Mutating a minibinder against a Rhodobacterales transporter associated domain

The starting design was an 89-residue minibinder set against a transporter associated domain-containing protein from Rhodobacterales, possibly just one domain of it.

Target sequence: MLVNFYTPREDDHELILATRLDILGALPRVGDEIHIDDFQGVVSVVRWRIKDEKRLVAVMVDERSLD

Starting design: ERIIVVYEGEAYLEDKNGNVVPATITATQDGNTLTITLTFADGTRTFTVDVDPDDPFAENVPDAIADVLEDNLDLEIEAMRLRYRIRRQ

The two are predicted to dock like this:
């Protein structure tokens, strides 16, 4: 099962990472802090789409700057 | 005005033996048509698939690429990053 991490941009969304759930270990939850290479942010939405017994998961992450 | 979305990125893929296979990905979405070009160390493969143009998060594109990889090349995505640009014509 593919888990897709997106971040909002002004016009649309950018895919930060698509990876398999078995690599990731667990689905993120709303409020979790996510660090992927140089990107960091907080999960705002976890969207499930079920299609022909496939489960497609989009994770929306609001980018956060380190202070 | 015709809107075309160009996606560019990189992936690490896994073959059926567990080997890591790197690839460069370019994709162009023109309405419901997605043209995917995968560049490997030994060559380039191009595929055309249908996608839903009304998907508000472009969620079809990563999963469409995954389907192409599995169905045609027996490869699974380990990690993929995509950047996109909108071109108006």
């Amino acid at each position: 099962m593919l888990v897709n991490f997106y971040t909002p941009r002004e016009d649309d969304h950018e895919l930060i990472l698509a990876t398999r759930l078995d690599i990731l270990g667990a689905l993120p939850r709303v409020g979790d802090e996510i660090h992927i290479d140089d990107f960091q942010g907080v999960v705002s939405v976890v969207r499930w789409r079920i299609k022909d017994e496939k489960r497609l998961v989009a994770v929306m992450v609001d980018e956060r700057s380190l202070d | 005005e015709r809107i075309i979305v160009v996606y560019e990125g990189e992936a690490y893929l896994e073959d059926k033996n567990g080997n890591v296979v790197p690839a460069t990905i370019t994709a162009t979405q023109d309405g419901n048509t997605l043209t995917i070009t995968l560049t490997f160390a030994d060559g380039t493969r191009t595929f055309t698939v249908d996608v839903d143009p009304d998907d508000p998060f472009a969620e079809n594109v990563p999963d469409a690429i995954a389907d192409v990889l599995e169905d045609n090349l027996d490869l699974e995505i380990e990690a993929m990053r995509l950047r996109y640009r909108i071109r108006r014509q």

The binder's fifth strand ran alongside the target from its Asp12 to its Arg20, with Met80 making a backbone hydrogen bond to target Ala18 and Leu82 resting on target Leu15. The first helix lay across the target's strands, its acidic side chains pairing with target Arg47, Arg49 and Lys54. Residues belong to the binder unless marked as the target's.

All structures and effects described here are a model's predictions, plausible but unverified by experiment.

1. For the mutant combining Phe57 to Tyr, Ala66 to Gln and Arg81 to Ala, predicted binding strength grew. In the helix, Tyr57 kept the contact with target His13 but left target Arg47 and Met60, while Gln66 lay against target Leu2 as alanine had. In the strand, Ala81 gave up a salt bridge to target Asp37 and a hydrogen bond to the backbone of target Ile16. These losses did not explain the gain, but the mutant became the running best.

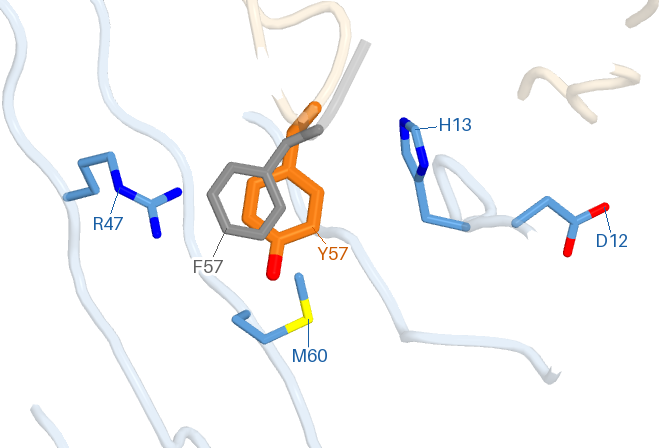
Phe57 to Tyr near target Asp12, His13, Arg47 and Met60, with the old side chain gray, the new one orange and target residues blue. The close-ups each come from a single predicted structure, whose polar contacts are dashed; the text goes by what most predictions agree on, which may be fewer bonds.

2. The Tyr84 to Pro change helped predicted binding and was kept. Tyrosine at this fifth-strand position had been touching only target His13, whereas proline fitted against target Asp12, His13 and Glu14. Its compact, rigid ring may have suited the spot where the target's loop becomes a strand.

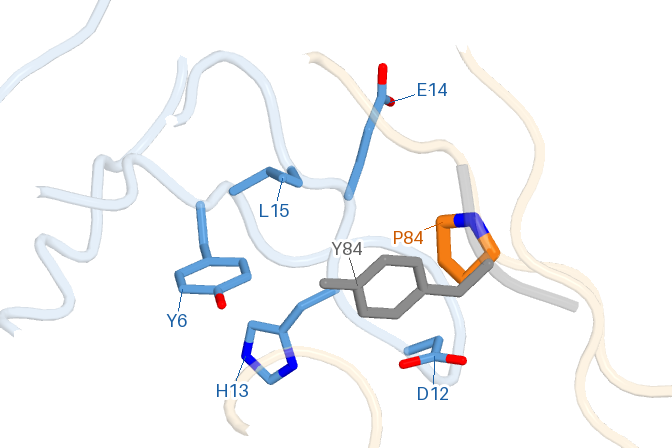
Tyr84 to Pro, with target Asp12, His13 and Glu14.

3. The mutant with Pro62 to Ala and Ala81 to Arg was predicted to be affinity-enhancing and became the running best. Arg81 recovered its salt bridge to target Asp37. Ala62 only grazed target Asn4 and Leu15, where proline had sat closely, but alanine generally suits a helix better. Tyr7 and Tyr57 also picked up target Asp12, while salt bridges elsewhere to target Arg49 and Arg20 lapsed. Either mutation could have been responsible.

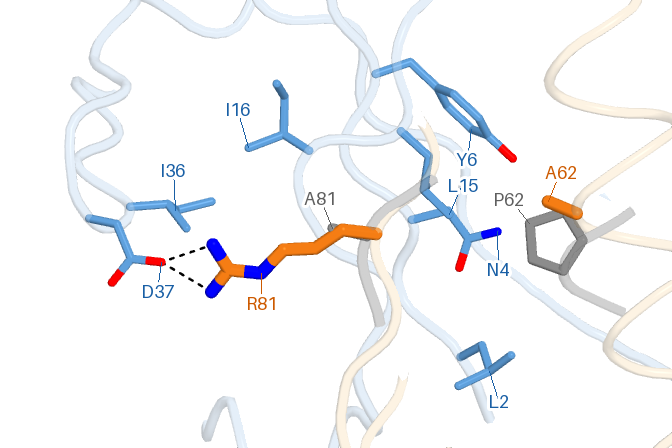
Pro62 to Ala and Ala81 to Arg, with target Asn4, Tyr6, Leu15 and Asp37.

4. With Tyr7 to Glu, Glu78 to Asn and Ala79 to Pro, the binder was expected to bind far worse. It could not be placed reliably, so there were no new contacts to read. Proline may have distorted the strand between the backbone hydrogen bonds of residues 78 and 80, or Glu7 may have repelled target Asp12.

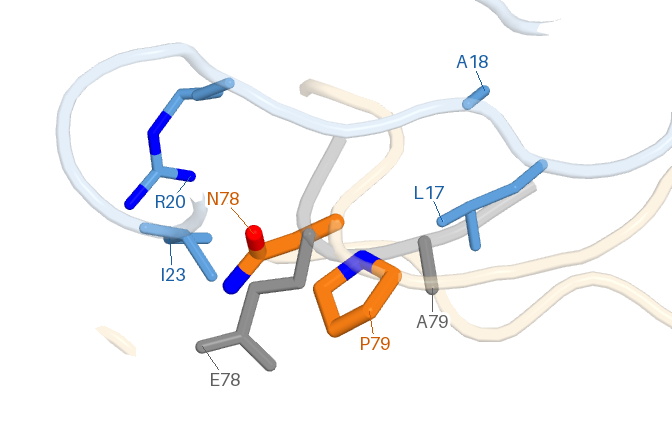
Glu78 to Asn and Ala79 to Pro, with target Leu17, Ala18, Arg20 and Ile23.

5. Modelling Leu82 to His suggested much poorer binding. Histidine still touched target Leu15 and reached target Glu14, but leucine's backbone hydrogen bond with target Leu15 disappeared, and Tyr7 let go of target Asp12. This lone mutation showed that position 82 was sensitive, probably because a polar ring fitted poorly against the target's leucine and disturbed the strand pairing.

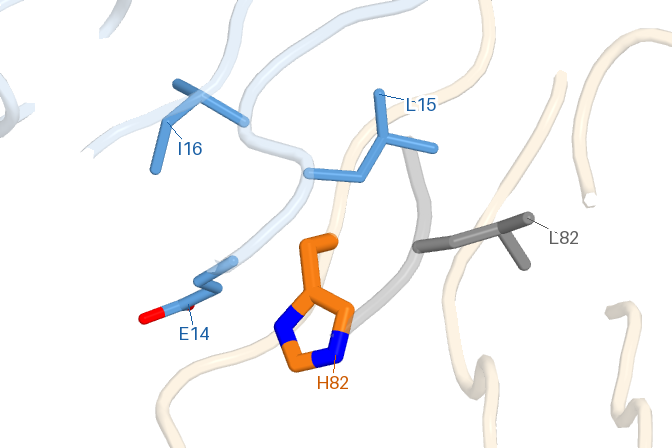
Leu82 to His near target Glu14, Leu15 and Ile16, with the old binder laid onto the new pose.

6. For the mutant with Tyr7 to Gln and Glu14 to Gln, computed binding strength shrank. Both positions lay in the first strand. Gln7 lost tyrosine's hydrogen bond and close fit with target Asp12, and Gln14 reduced a salt bridge with target Arg20 to a hydrogen bond. Salt bridges gained elsewhere to target Arg49 and Arg20 evidently did not compensate.

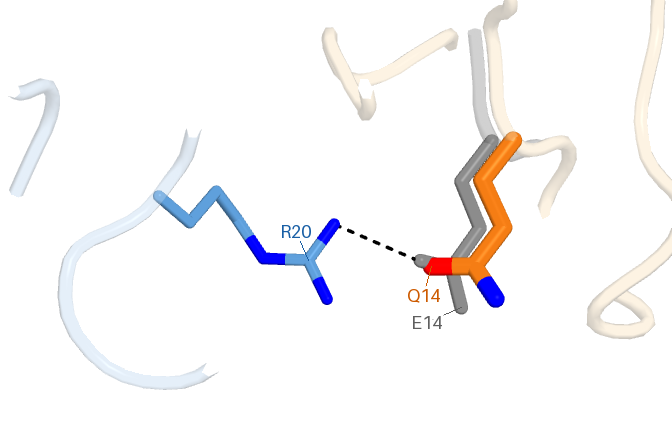
Binder Glu14 to Gln, with target Arg20.

7. Changing Glu59 to Met, Met80 to Gln and Leu82 to Ile badly hurt predicted binding, and no trustworthy placement emerged. Glu59 had paired with target Arg47, while Met80 and Leu82 had both covered target Leu15. Removing a charge, adding polarity and altering side-chain branching could each have done harm.

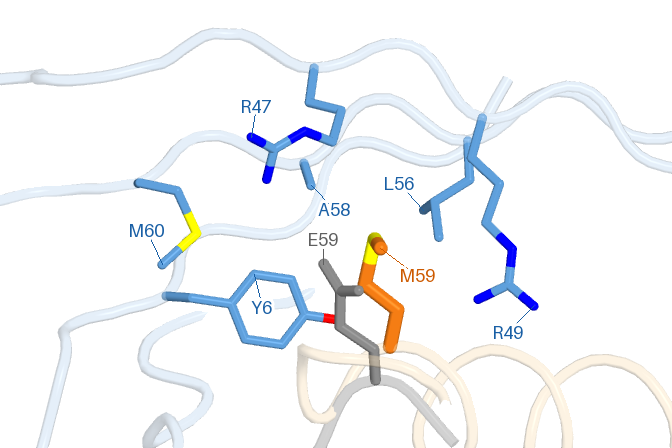
Glu59 to Met, with target Tyr6, Arg47 and Arg49.

8. The mutant with Glu76 to Asp and Arg87 to Lys was predicted to be roughly affinity-preserving. At one end of the fifth strand, Asp76 stayed as marginal to target Arg20 as glutamate had been. At the other, Lys87 settled more closely against target Asp11. Both swaps conserved charge at the fringe of the interface, and neither was kept.

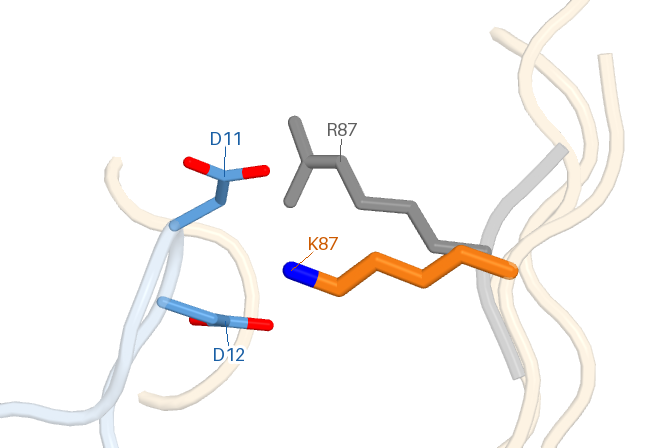
Arg87 to Lys, with target Asp11 and Asp12.

9. With Asp67 to His and Pro84 to Glu, the binder was expected to bind much worse. His67 touched target Lys54 without the former salt bridge. Glu84 only brushed target Asp12 and His13, where proline had nestled, and Tyr7 and Tyr57 lost target Asp12. An acid may have been unwelcome beside target Asp12 and Glu14, though the lost bridge could also have mattered.

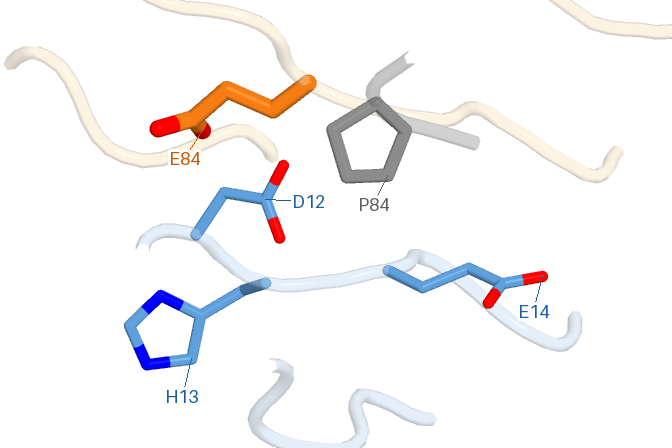
Pro84 to Glu, with target Asp12, His13 and Glu14.

10. Modelling Tyr57 to Ile, Met80 to Phe and Leu82 to Glu suggested far poorer binding. Ile57 stayed on target Asp12 and added a backbone hydrogen bond, and Phe80 reproduced methionine's contacts. Glu82 hydrogen-bonded to the backbone of target Leu15, but the backbone-to-backbone pairing was gone, as was Tyr7's hold on target Asp12. Given the histidine result, position 82 was the likeliest cause.

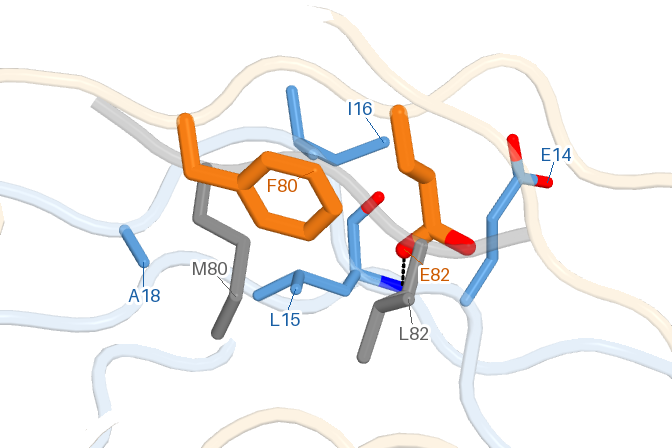
Met80 to Phe and Leu82 to Glu, with target Glu14, Leu15, Ile16 and Ala18.

11. For the Glu14 to Ala mutant, predicted binding strength persisted, and the running best stayed as it was. Alanine lost the salt bridge to target Arg20 and made no lasting contact, but Glu78 took over that arginine. The original bridge seemed dispensable, at least with another acid nearby.

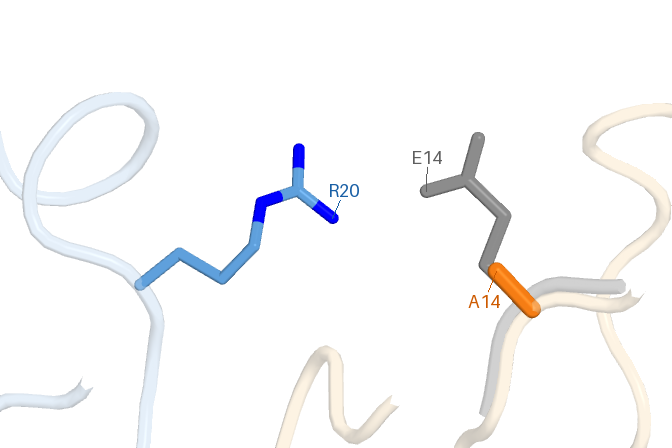
Binder Glu14 to Ala, with target Arg20.

12. The Arg83 to His change hurt modelled binding. Both side chains lay against target Glu14, and histidine even added a hydrogen bond, so the contacts alone did not explain the drop. Arginine's positive charge may have complemented this acidic stretch of the target without forming a salt bridge.

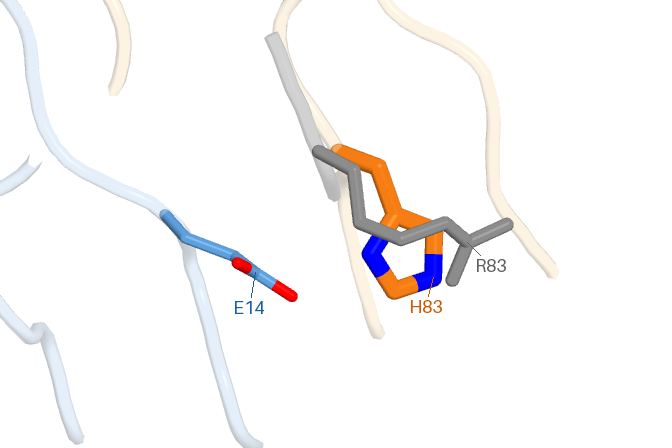
Arg83 to His, with target Glu14.

13. The mutant with Pro56 to Asp and Glu78 to Ile was computed to be affinity-enhancing, and both mutations were carried forward. The loop proline had made no lasting contact, whereas Asp56 lay against target His13 and hydrogen-bonded to it. Tyr7 shifted from target Asp12 to the backbone of that histidine. Ile78 kept the backbone bond to target Thr19 and the contact with target Ile23. The new contacts pointed to Asp56, although it was not tested alone.

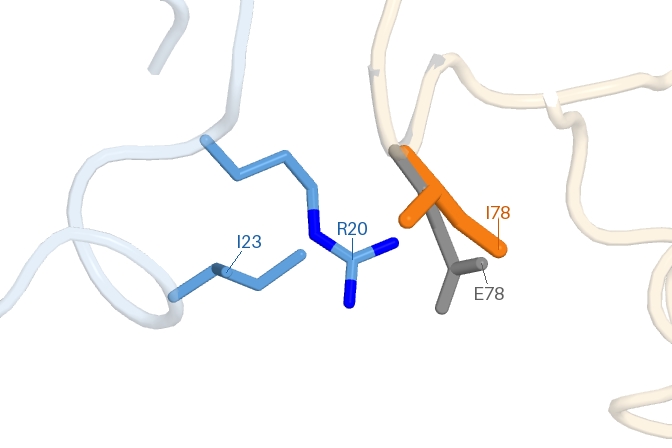
Glu78 to Ile, with target Arg20 and Ile23.

14. With Ile78 to Ser, the binder was expected to bind about equally well, so isoleucine stayed. Serine retained the backbone bond to target Thr19 and traded the contact with target Ile23 for a hydrogen bond to target Arg20, which Ile77 also engaged through a backbone bond. The backbone at position 78 appeared to matter more than the side chain.

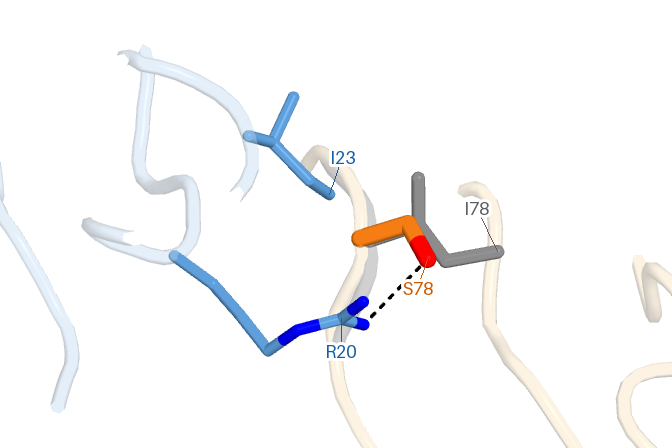
Ile78 to Ser, with target Arg20 and Ile23.

15. Modelling Tyr7 to Trp, Asp67 to Arg and Arg83 to Leu suggested much poorer binding. Trp7 lost the hydrogen bond to the backbone of target His13. Arg67 reversed the charge facing target Lys54 and lost the salt bridge. Leu83 still touched target Glu14 but carried no positive charge. Any of these could have contributed, and new salt bridges elsewhere did not rescue the mutant.

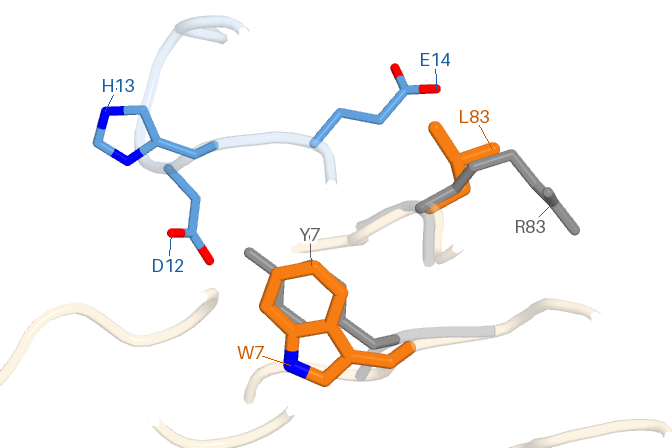
Tyr7 to Trp and Arg83 to Leu, with target Asp12, His13 and Glu14.

16. Changing Asp63 to Glu and Leu82 to Asn severely hurt predicted binding. The longer acid in the helix lost the salt bridge to target Arg49. Asn82, like glutamate earlier, bonded to the backbone of target Leu15 without preserving the pairing between backbones. Met80 also lost its close fit with target Leu15 and Ala18, suggesting that the hydrophobic center of the interface had loosened.

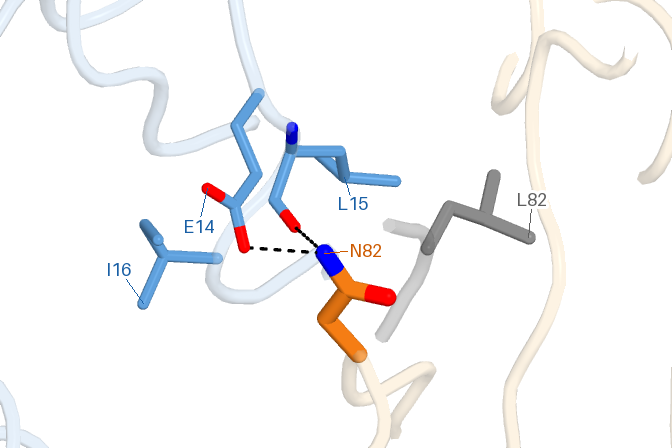
Leu82 to Asn near target Glu14, Leu15 and Ile16, with the old binder laid onto the new pose.

17. The mutant with Glu14 to Arg and Ala58 to Leu was predicted to be affinity-lowering. Arg14 forfeited the salt bridge to target Arg20. In the helix, Leu58 kept alanine's contacts with target Tyr6 and His13 and added target Glu14 and Leu15, but Asp56 and Tyr7 lost their bonds to target His13. Since alanine at position 14 had been tolerated, crowding by leucine or repulsion between the arginines seemed likelier than the missing bridge alone.

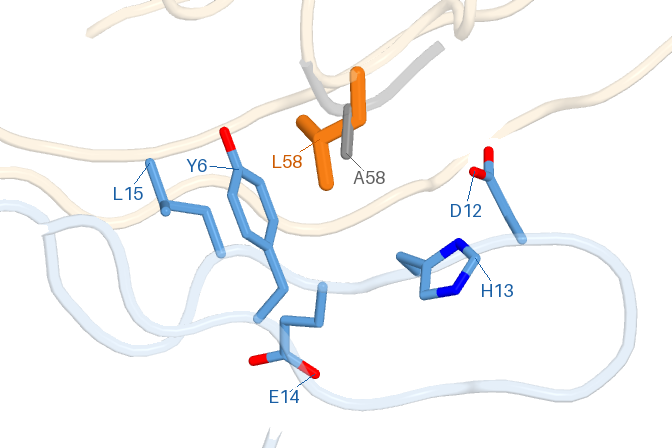
Binder Ala58 to Leu, with target Tyr6, His13, Glu14 and Leu15.

18. With Arg81 to Asn and Leu82 to Phe, the binder was expected to bind worse. Asn81 touched target Leu17 but held target Asp37 by a hydrogen bond instead of a salt bridge. Phe82 stayed against target Leu15 while its backbone bond moved to target Ile16, and Tyr7 lost its bond to target His13. The drop was smaller than in the other position 82 mutants, perhaps because both hydrophobic contact and backbone pairing survived.

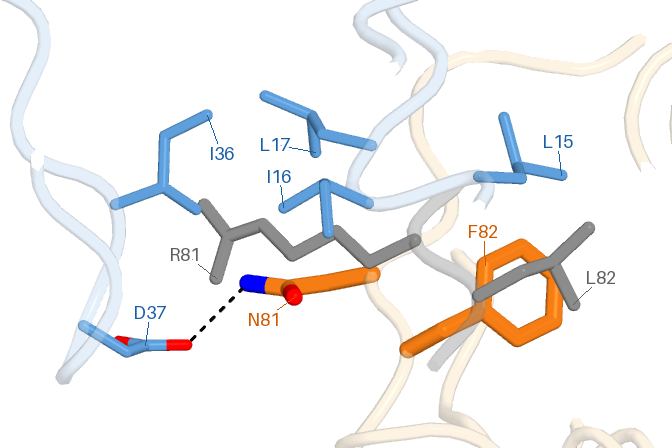
Arg81 to Asn and Leu82 to Phe near target Leu15, Ile16, Leu17 and Asp37, with the old binder laid onto the new pose.

19. Modelling Arg81 to Lys suggested essentially unchanged binding. Lysine made the same salt bridge to target Asp37, so either long, positive side chain appeared to serve. Arginine was retained.

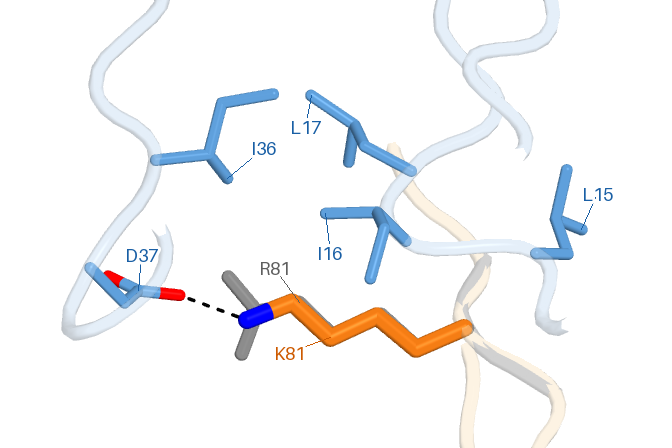
Arg81 to Lys, with target Leu17, Ile36 and Asp37.

The best design overall was mutant 13, predicted to bind far better than the start and modelled with a confident interface. It carried Pro56 to Asp, Phe57 to Tyr, Pro62 to Ala, Ala66 to Gln, Glu78 to Ile and Tyr84 to Pro.

Final design: ERIIVVYEGEAYLEDKNGNVVPATITATQDGNTLTITLTFADGTRTFTVDVDPDDDYAENVADAIQDVLEDNLDLEIIAMRLRPRIRRQ

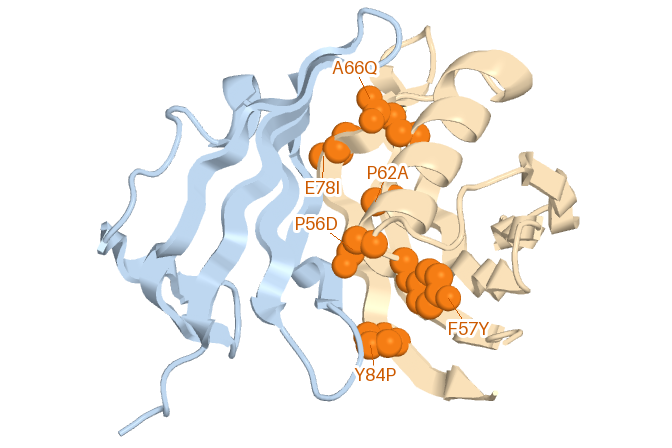
The whole final complex, with the target pale blue, the binder pale orange and side chains that differ from the start as orange spheres.

Above all, the predictions favored an intact fifth strand, with backbone bonds from positions 78, 80 and 82 to target Thr19, Ala18 and Leu15, and hydrophobic side chains at 80 and 82. Every mutant that replaced Leu82 fared worse, though only histidine was tested alone. Along that strand they preferred proline to tyrosine at 84 and arginine to histidine at 83, and accepted arginine or lysine at 81, opposite target Asp37.

On weaker evidence from combined mutations, they favored acids at 59, 63 and 67 facing target Arg47, Arg49 and Lys54, small residues at 58 and 62, and Asp56 and Tyr7 hydrogen-bonding to target His13. Positions 14, 76, 78 and 87 allowed some variation. The changes to avoid, by these predictions, were polar residues at 82 and, less certainly, proline at 79 and charges placed opposite like charges on the target.